Mutating a nanobody against a DUF1801 protein

The target was a DUF1801 domain-containing protein from Bacillota.

Target sequence: MKKNEQNVHTYIQSFPAHVQVKLQKLREIIKQCDPDVEEKIAWGVPTFYDHGYLLQIAAYQTYIGFYTNPEALQHFEKRLAPYKTNHKNTTHLPLDVDIDETLIKDMVTYCVQMNRKKSK

Starting nanobody, numbered sequentially along the chain: DVQLVESGGGLVQPGGSLRLSCAASGRTFSIYGMGWFRQAPGKEREFIGAIFVGEGDTYYALSEKGRFTISRDNSKNTLYLQMNSLRPEDTAVYYCAALAWLSRGSGDLYDYWGQGTLVTVSS

Predicted complex (target, then binder):
Amino acid sequence: MKKNEQNVHTYIQSFPAHVQVKLQKLREIIKQCDPDVEEKIAWGVPTFYDHGYLLQIAAYQTYIGFYTNPEALQHFEKRLAPYKTNHKNTTHLPLDVDIDETLIKDMVTYCVQMNRKKSK
Amino acid sequence: DVQLVESGGGLVQPGGSLRLSCAASGRTFSIYGMGWFRQAPGKEREFIGAIFVGEGDTYYALSEKGRFTISRDNSKNTLYLQMNSLRPEDTAVYYCAALAWLSRGSGDLYDYWGQGTLVTVSS
């Protein structure tokens, strides 16, 4: 039996259908906010780059971990109040709650702007 | 900075078991992920598994074939790799790694790597 290639598509396909839907939605939002983003598997999870690390996502039993730089999490702290966070770089997106697309778009856009500003 | 030191490598017979340890020191509060990688001679470095150490101490173990288990002792900042049913193809240098951010003005994410520990599986 041939081993599957490790990429974002095959990562998503390794989960149950309800998890795949949420992972795919997040992936689509990230690409919409940053059409130039590079996506790959790093550390076994979908990892996104634009002028350095942009963010990572990882599926767990009851949530998706949404990992950003600490400045983004701090900037959005009030809007993230409904979510469990480590108050540093990690937001838990529960699998049983619809993705707040506007919030995610705003966070990703912020991260892209920060990365591109720093790279100058 | 974060420093990582692996230990526990050595020579083991096929079918045997070995437990690797990785001690983290320095700016360990900035670590949000720790993991194991390996590199066999002439091959690219391979991801084994990781624990993302945010809230809840959830781990993301390597699920390939179920032979390896990753665990962490948060009180000691130590990551473990339990390897069972070892095979000659598991022979490699095993690296501990950490994902951490720099707090000095940027918050950029960085990879930190240990020097590696050699595991040889040979009859």
């Amino acid at each position: 039996m041939k081993k599957n290639e490790q990429n974002v598509h095959t990562y998503i396909q390794s989960f149950p259908a309800h998890v795949q839907v949420k992972l795919q939605k997040l992936r689509e939002i990230i690409k919409q906010c940053d059409p130039d983003v590079e996506e790959k598997i790093a550390w076994g999870v979908p990892t996104f780059y634009d002028h350095g690390y942009l963010l990572q996502i990882a599926a767990y039993q009851t949530y998706i971990g949404f990992y950003t730089n600490p400045e983004a999490l701090q900037h959005f702290e009030k809007r993230l109040a409904p979510y469990k966070t480590n108050h540093k770089n990690t937001t838990h997106l529960p699998l049983d709650v619809d993705i707040d697309e506007t919030l995610i778009k705003d966070m990703v856009t912020y991260c892209v702007q920060m990365n591109r500003k720093k790279s100058k | 900075d974060v420093q990582l030191v692996e230990s526990g490598g050595g020579l083991v017979q096929p079918g045997g078991s070995l437990r690797l340890s990785c001690a983290a020191s320095g700016r360990t509060f900035s670590i949000y992920g720790m993991g194991w990688f390996r590199q066999a001679p002439g091959k690219e470095r391979e991801f084994i598994g990781a624990i993302f150490v945010g809230e809840g101490d959830t781990y993301y173990a390597l699920s390939e074939k179920g032979r390896f288990t990753i665990s962490r002792d948060n009180s000691k900042n130590t990551l473990y790799l339990q390897m069972n049913s070892l095979r000659p193809e598991d022979t490699a240098v095993y690296y501990c790694a950490a994902l951490a951010w720099l707090s000095r003005g940027s918050g950029d994410l960085y990879d930190y790597w240990g020097q590696g520990t050699l595991v040889t599986v040979s009859s």

Every structure and binding outcome here came from prediction, and none was measured.

The first design carried Y32N in CDR1. The binder's Tyr32 had hydrogen-bonded to target Gln56 and rested against target Tyr67 and Asn89. For this variant, predicted affinity fell relative to the start, which remained the working design. Asn32 made a hydrogen bond to target Asn89, but in this setting that probably did not repay the loss of the tyrosine's contacts.

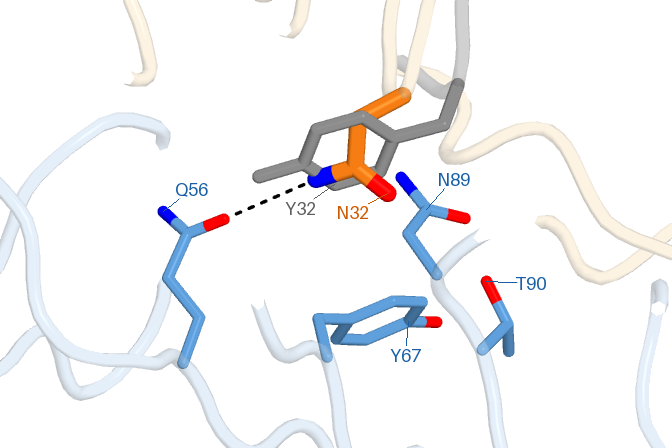
Y32N is shown with the old side chain in gray, the new one in orange, and target Gln56, Tyr67, Asn89 and Thr90 in blue. These views use one predicted model apiece and draw its polar contacts as dashes; some don't hold up in repeat predictions, and the text doesn't count them.

The second design was Y32L+G33I+L99K. Besides replacing Tyr32, it changed Gly33, which grazed target Trp43, and CDR3's Leu99, which lay against target Trp43 and Tyr53. The computed strength of binding shrank sharply. No reliable pose emerged, so contacts could not explain why. A charged lysine between aromatic rings may have been costly, though no mutation was isolated.

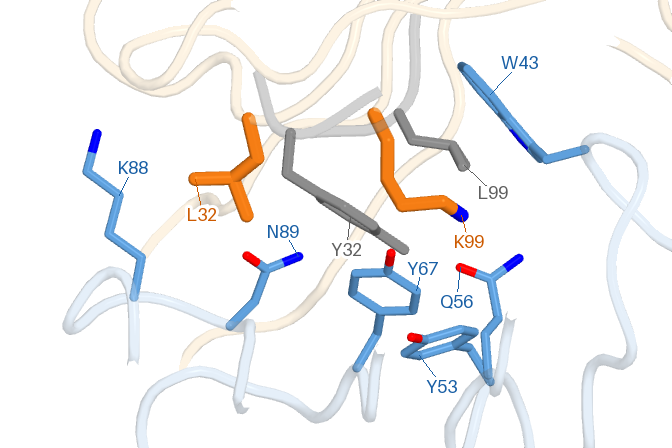
Y32L and L99K are shown with target Trp43, Tyr53, Gln56 and Tyr67.

Next came A98I+L99I in CDR3, where Ala98 only brushed target Trp43 and Leu99 met target Trp43 and Tyr53. If the binder took on this pair, its engagement was expected to be severely impaired. Again the complex could not be placed with confidence. Two adjacent isoleucines, each branching close to the backbone, might have distorted the loop.

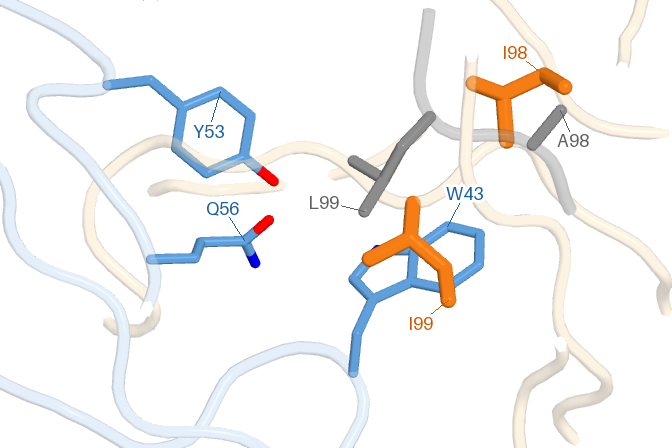
A98I+L99I is laid onto the earlier design's pose beside target Trp43, Tyr53 and Gln56.

G33I+D111T was also made on the starting sequence. Gly33 offered target Trp43 almost nothing, while CDR3's Asp111 lay against target Tyr53 and hydrogen-bonded to it. The call was that predicted binding went up, and this became the working design. The pose shifted, with Ile33 settling against target Trp43 and Thr111 just reaching it. The binder's Tyr32 now hydrogen-bonded to target Tyr53, and its Asp57 to target Tyr67, although its Ser106 lost a backbone bond to target Lys118. Covering the tryptophan with a hydrophobic side chain plausibly helped, but either mutation could have contributed.

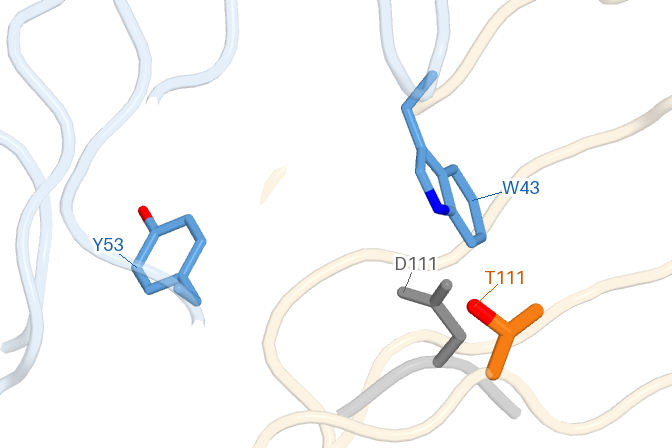
D111T is shown with target Trp43 and Tyr53.

F29S+I33A+T111D revisited both positions and also changed Phe29, which had no consistent target contact. Ile33 had leaned on target Trp43, and Thr111 had skimmed it. The model said this combination weakened the interface, so it was dropped. Ala33 and Asp111 scarcely reached that tryptophan, Ser29 grazed target Lys88, and the binder's Asp57 lost its bond to target Tyr67. Reduced cover of the tryptophan was one possible cause.

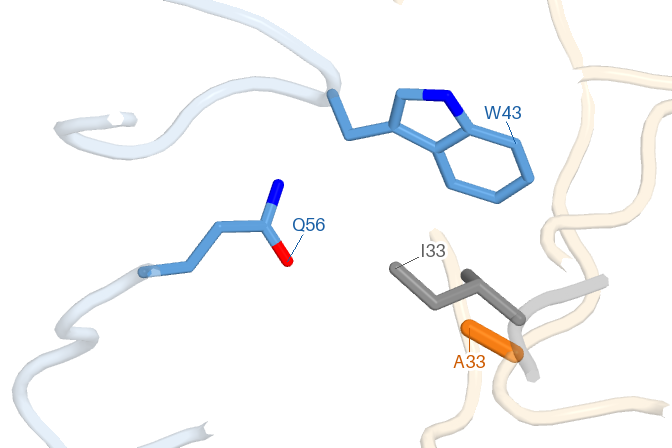
I33A is shown with target Trp43 and Gln56.

I33V alone removed a single carbon from the side chain resting on target Trp43. Predicted affinity fell relative to the working design, which kept Ile33. Valine still touched the tryptophan, but the binder's Asp57 lost hydrogen bonds to target Tyr67 and His92. The full length of isoleucine apparently mattered, perhaps because it seated the binder so that polar groups elsewhere could meet.

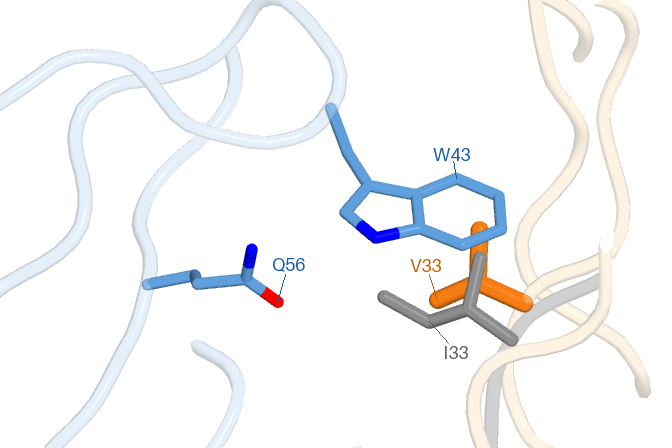
I33V is shown beside target Trp43 and Gln56.

G107S changed a CDR3 glycine that had only faint contact with target Lys118. The computed strength of binding grew, and the mutation joined the working design. Ser107 hydrogen-bonded to the backbone of target His51, paired backbone to backbone with target Tyr53, and rested on target Asn115. The binder's Gly105 also gained a backbone bond to target Lys118. Serine adds a hydroxyl and is less flexible than glycine, so it probably helped fasten this loop to the target.

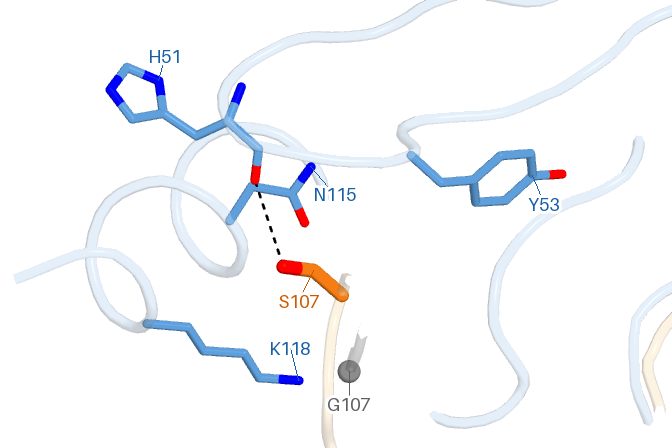
G107S is shown with target His51, Tyr53, Asn115 and Lys118.

I33V+F52W altered Ile33, on target Trp43, and CDR2's Phe52, on target Tyr67. With this pair, the binder's engagement was expected to be greatly impaired, and neither was kept. Val33 still met the target tryptophan, and Trp52 reached target Val45 as well as Tyr67. However, the backbones of binder Val53 and Gly54 lost bonds to target Asn89 and Asn86, respectively. Since I33V alone had cost less in the previous background, the larger ring probably added harm by displacing CDR2. Even a new salt bridge from binder Glu55 to target Lys84 did not compensate.

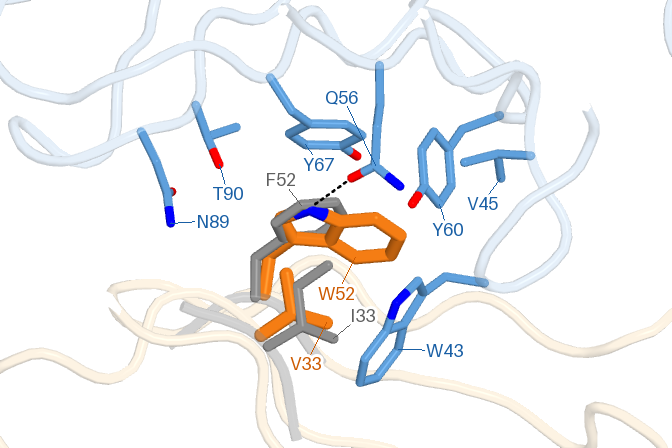
I33V+F52W is shown with target Trp43, Val45, Tyr67 and Asn89.

Y32N+G54S+T58A followed. Tyr32 had contacted target Tyr53 and Asn89, hydrogen-bonding to the former, while the Gly54 backbone bonded to target Asn86 and Thr58 brushed target Tyr60. The call was that predicted binding went up, and all three mutations entered the working design.

The pose shifted again. Asn32 hydrogen-bonded to target Asn89, Ser54 fitted against target Asn86 and Thr90 with a hydrogen bond to the threonine, and Ala58 made no lasting contact. The binder's Phe52 gained target Val45 and Gln56, and its Glu55 gained target Tyr60. A better-seated CDR2 may explain the gain, though no single mutation could be credited. Y32N had been unfavorable alone in the starting sequence, so a mutation rejected once could still belong to a better combination.

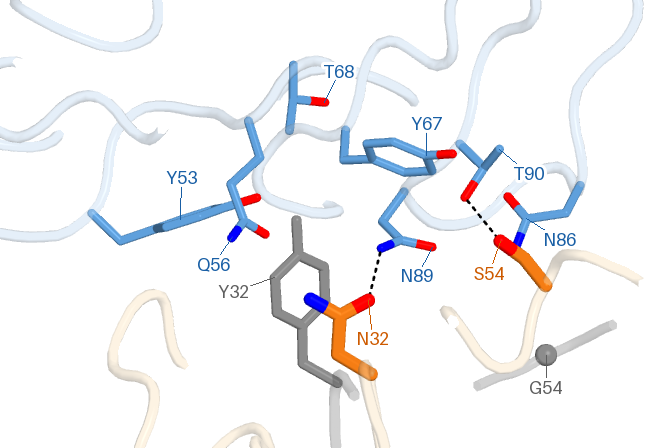
Y32N and G54S are shown with target Tyr53, Asn86, Asn89 and Thr90.

E55S+L99Y+T111F changed two regions. Glu55 had sat against target Tyr60 and hydrogen-bonded to target Tyr63, Tyr67 and His92, while Leu99 and Thr111 both lay on target Trp43. The model said these mutations greatly weakened the interface, and they were set aside. Both new rings still met the tryptophan, and Tyr99 bonded to target Tyr49. Ser55, however, rested only on target Thr90, which binder Ser54 no longer held. Serine lacks glutamate's reach and charge, so the lost hydrogen-bond network was a likely cause, although the added bulk could also have hurt.

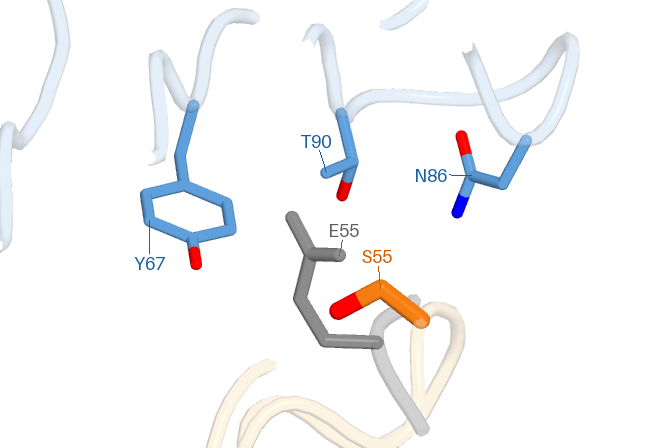
E55S is shown with the old binder laid onto the new pose, near target Tyr67, Asn86 and Thr90.

N32Y+F52Y+L99F came next. Asn32 had bonded to target Asn89, Phe52 had contacted target Val45, Gln56 and Tyr67, and Leu99 had touched target Trp43. Predicted affinity fell far below that of the working design. Locally the new residues looked productive: both tyrosines hydrogen-bonded to target Gln56, and Tyr32 and Phe99 reached target Tyr53. Yet position 52 lost target Val45, and binder Glu55 no longer nestled against target Tyr60 and Tyr63. The new contacts may have come at the expense of CDR2's fit.

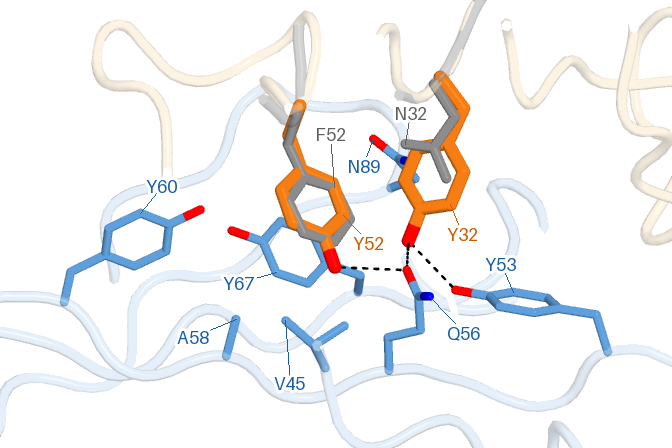
N32Y and F52Y are shown with target Val45, Tyr53, Gln56, Tyr67 and Asn89.

I33G+F52R+S54P replaced Ile33 on target Trp43, Phe52 on target Val45, Gln56 and Tyr67, and Ser54 on target Asn86 and Thr90. The computed strength of binding shrank greatly, leaving the working design unchanged. Gly33 hardly reached the tryptophan, and Pro54 merely grazed target Asn86. Arg52 bonded to target Gln56 but gave up target Val45, and binder Glu55 lost its bond to target Tyr63. Losses of hydrophobic contact and hydrogen bonding probably added together.

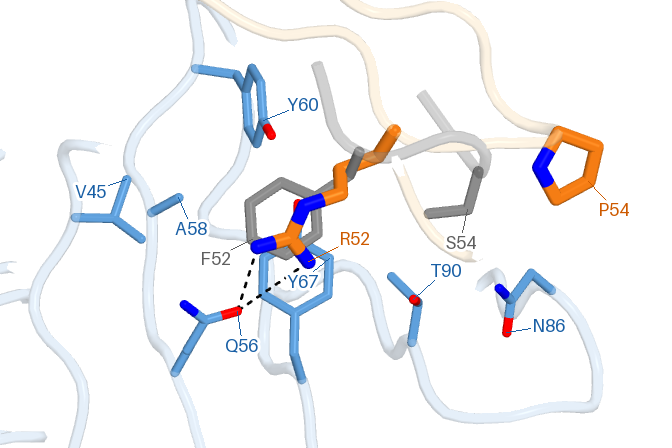
F52R and S54P are shown with target Val45, Gln56, Tyr67, Asn86 and Thr90.

I33Y+A97W+L99V changed three binder residues that all lay against target Trp43. If the binder took them on, its engagement was expected to be badly impaired, so none was carried forward. There was no dependable pose to inspect. Two large new rings may have filled the space that the target's tryptophan needed.

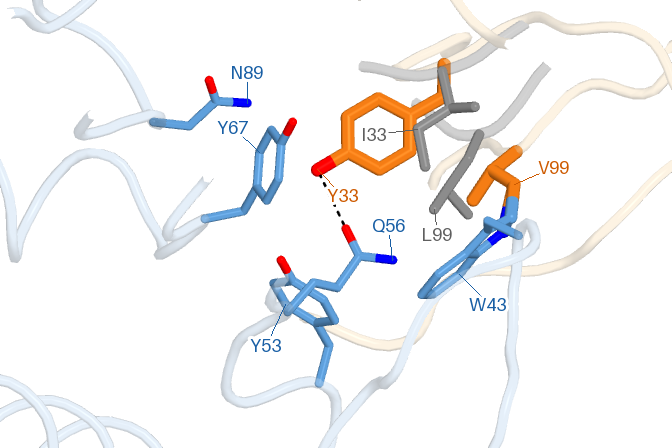
I33Y and L99V are shown with target Trp43, Tyr53 and Gln56.

Y59N+A98V+L99F involved the same area. Tyr59 had hydrogen-bonded to the backbone of target Trp43 and covered target Gly44 and Val45, while Ala98 skimmed the tryptophan and Leu99 rested on it. The call was that predicted binding stayed about flat, and the working design was retained. Asn59 kept target Gly44 and Val45 and bonded to target Tyr60. Val98 remained marginal, and Phe99 touched target Trp43 and Tyr53. The replacements seemed to do much the same jobs, though offsetting gains and losses could not be excluded.

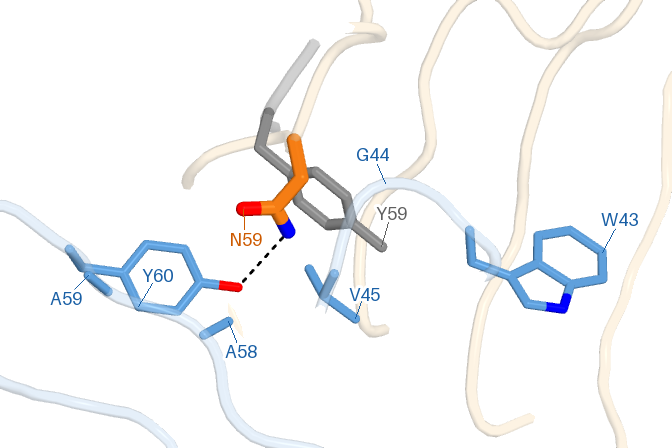
Y59N is shown with target Trp43, Gly44, Val45 and Tyr60.

I33Y+A50V+Y59G changed Ile33, which leaned on target Trp43, Ala50, which just reached it, and Tyr59, which ran along target residues 43 to 45. The model said this severely weakened the interface, and it was not adopted. With no trustworthy pose, contacts offered no explanation. Both designs containing Tyr33 fared this way, which hinted at crowding, but each carried other mutations, here including removal of the whole side chain at 59.

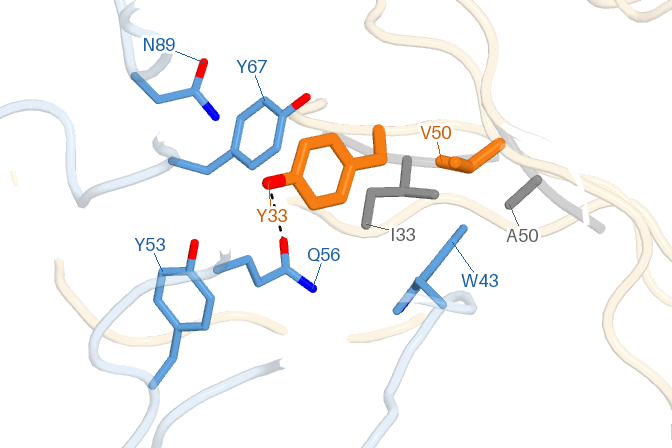
I33Y and A50V are shown with target Trp43, Tyr53 and Gln56.

The best design overall was therefore the ninth, carrying Y32N+G33I+G54S+T58A+G107S+D111T. It was predicted to bind far better than the start, and its interface was modelled with confidence.

Final sequence: DVQLVESGGGLVQPGGSLRLSCAASGRTFSINIMGWFRQAPGKEREFIGAIFVSEGDAYYALSEKGRFTISRDNSKNTLYLQMNSLRPEDTAVYYCAALAWLSRGSSDLYTYWGQGTLVTVSS

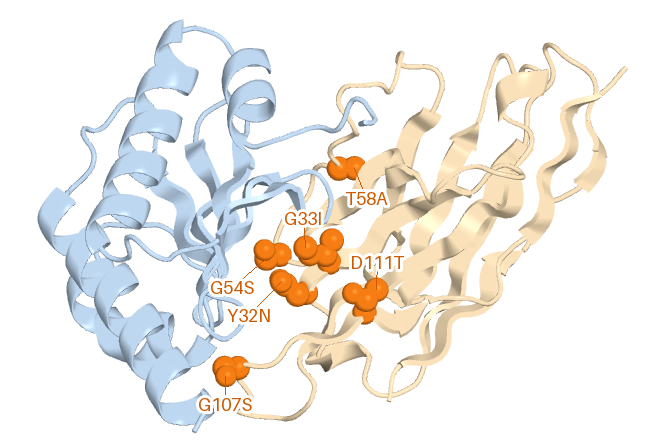
The whole final complex is shown with the target in pale blue, the binder in pale orange, and side chains that differ from the start as orange spheres.

The predictions favored a binder that enclosed target Trp43 in a snug, largely hydrophobic pocket, built from Ile33, framework Phe37 and Phe47, and CDR3's Ala97, Leu99 and Thr111. Isoleucine at 33 outperformed valine directly, and designs that exchanged it for alanine, glycine or tyrosine also fared worse. Leucine was the safest choice at 99, with phenylalanine tolerated in one combination. Combinations that placed a charge at 99, or large rings at 33, 97 or 111, were strongly disfavored.

In CDR2, the predictions favored phenylalanine at 52 against target Val45, Gln56 and Tyr67, a small hydroxyl side chain at 54 beside target Thr90, and glutamate at 55 reaching target Tyr63, Tyr67 and His92. Replacing Phe52 with tryptophan, tyrosine or arginine, or shortening Glu55, looked best avoided, although each was tested only alongside other mutations. Small polar residues completed the preferred interface, with Asn32 facing target Asn89 when accompanied by Ser54 and Ala58, and Ser107 holding the target backbone at His51 and Tyr53.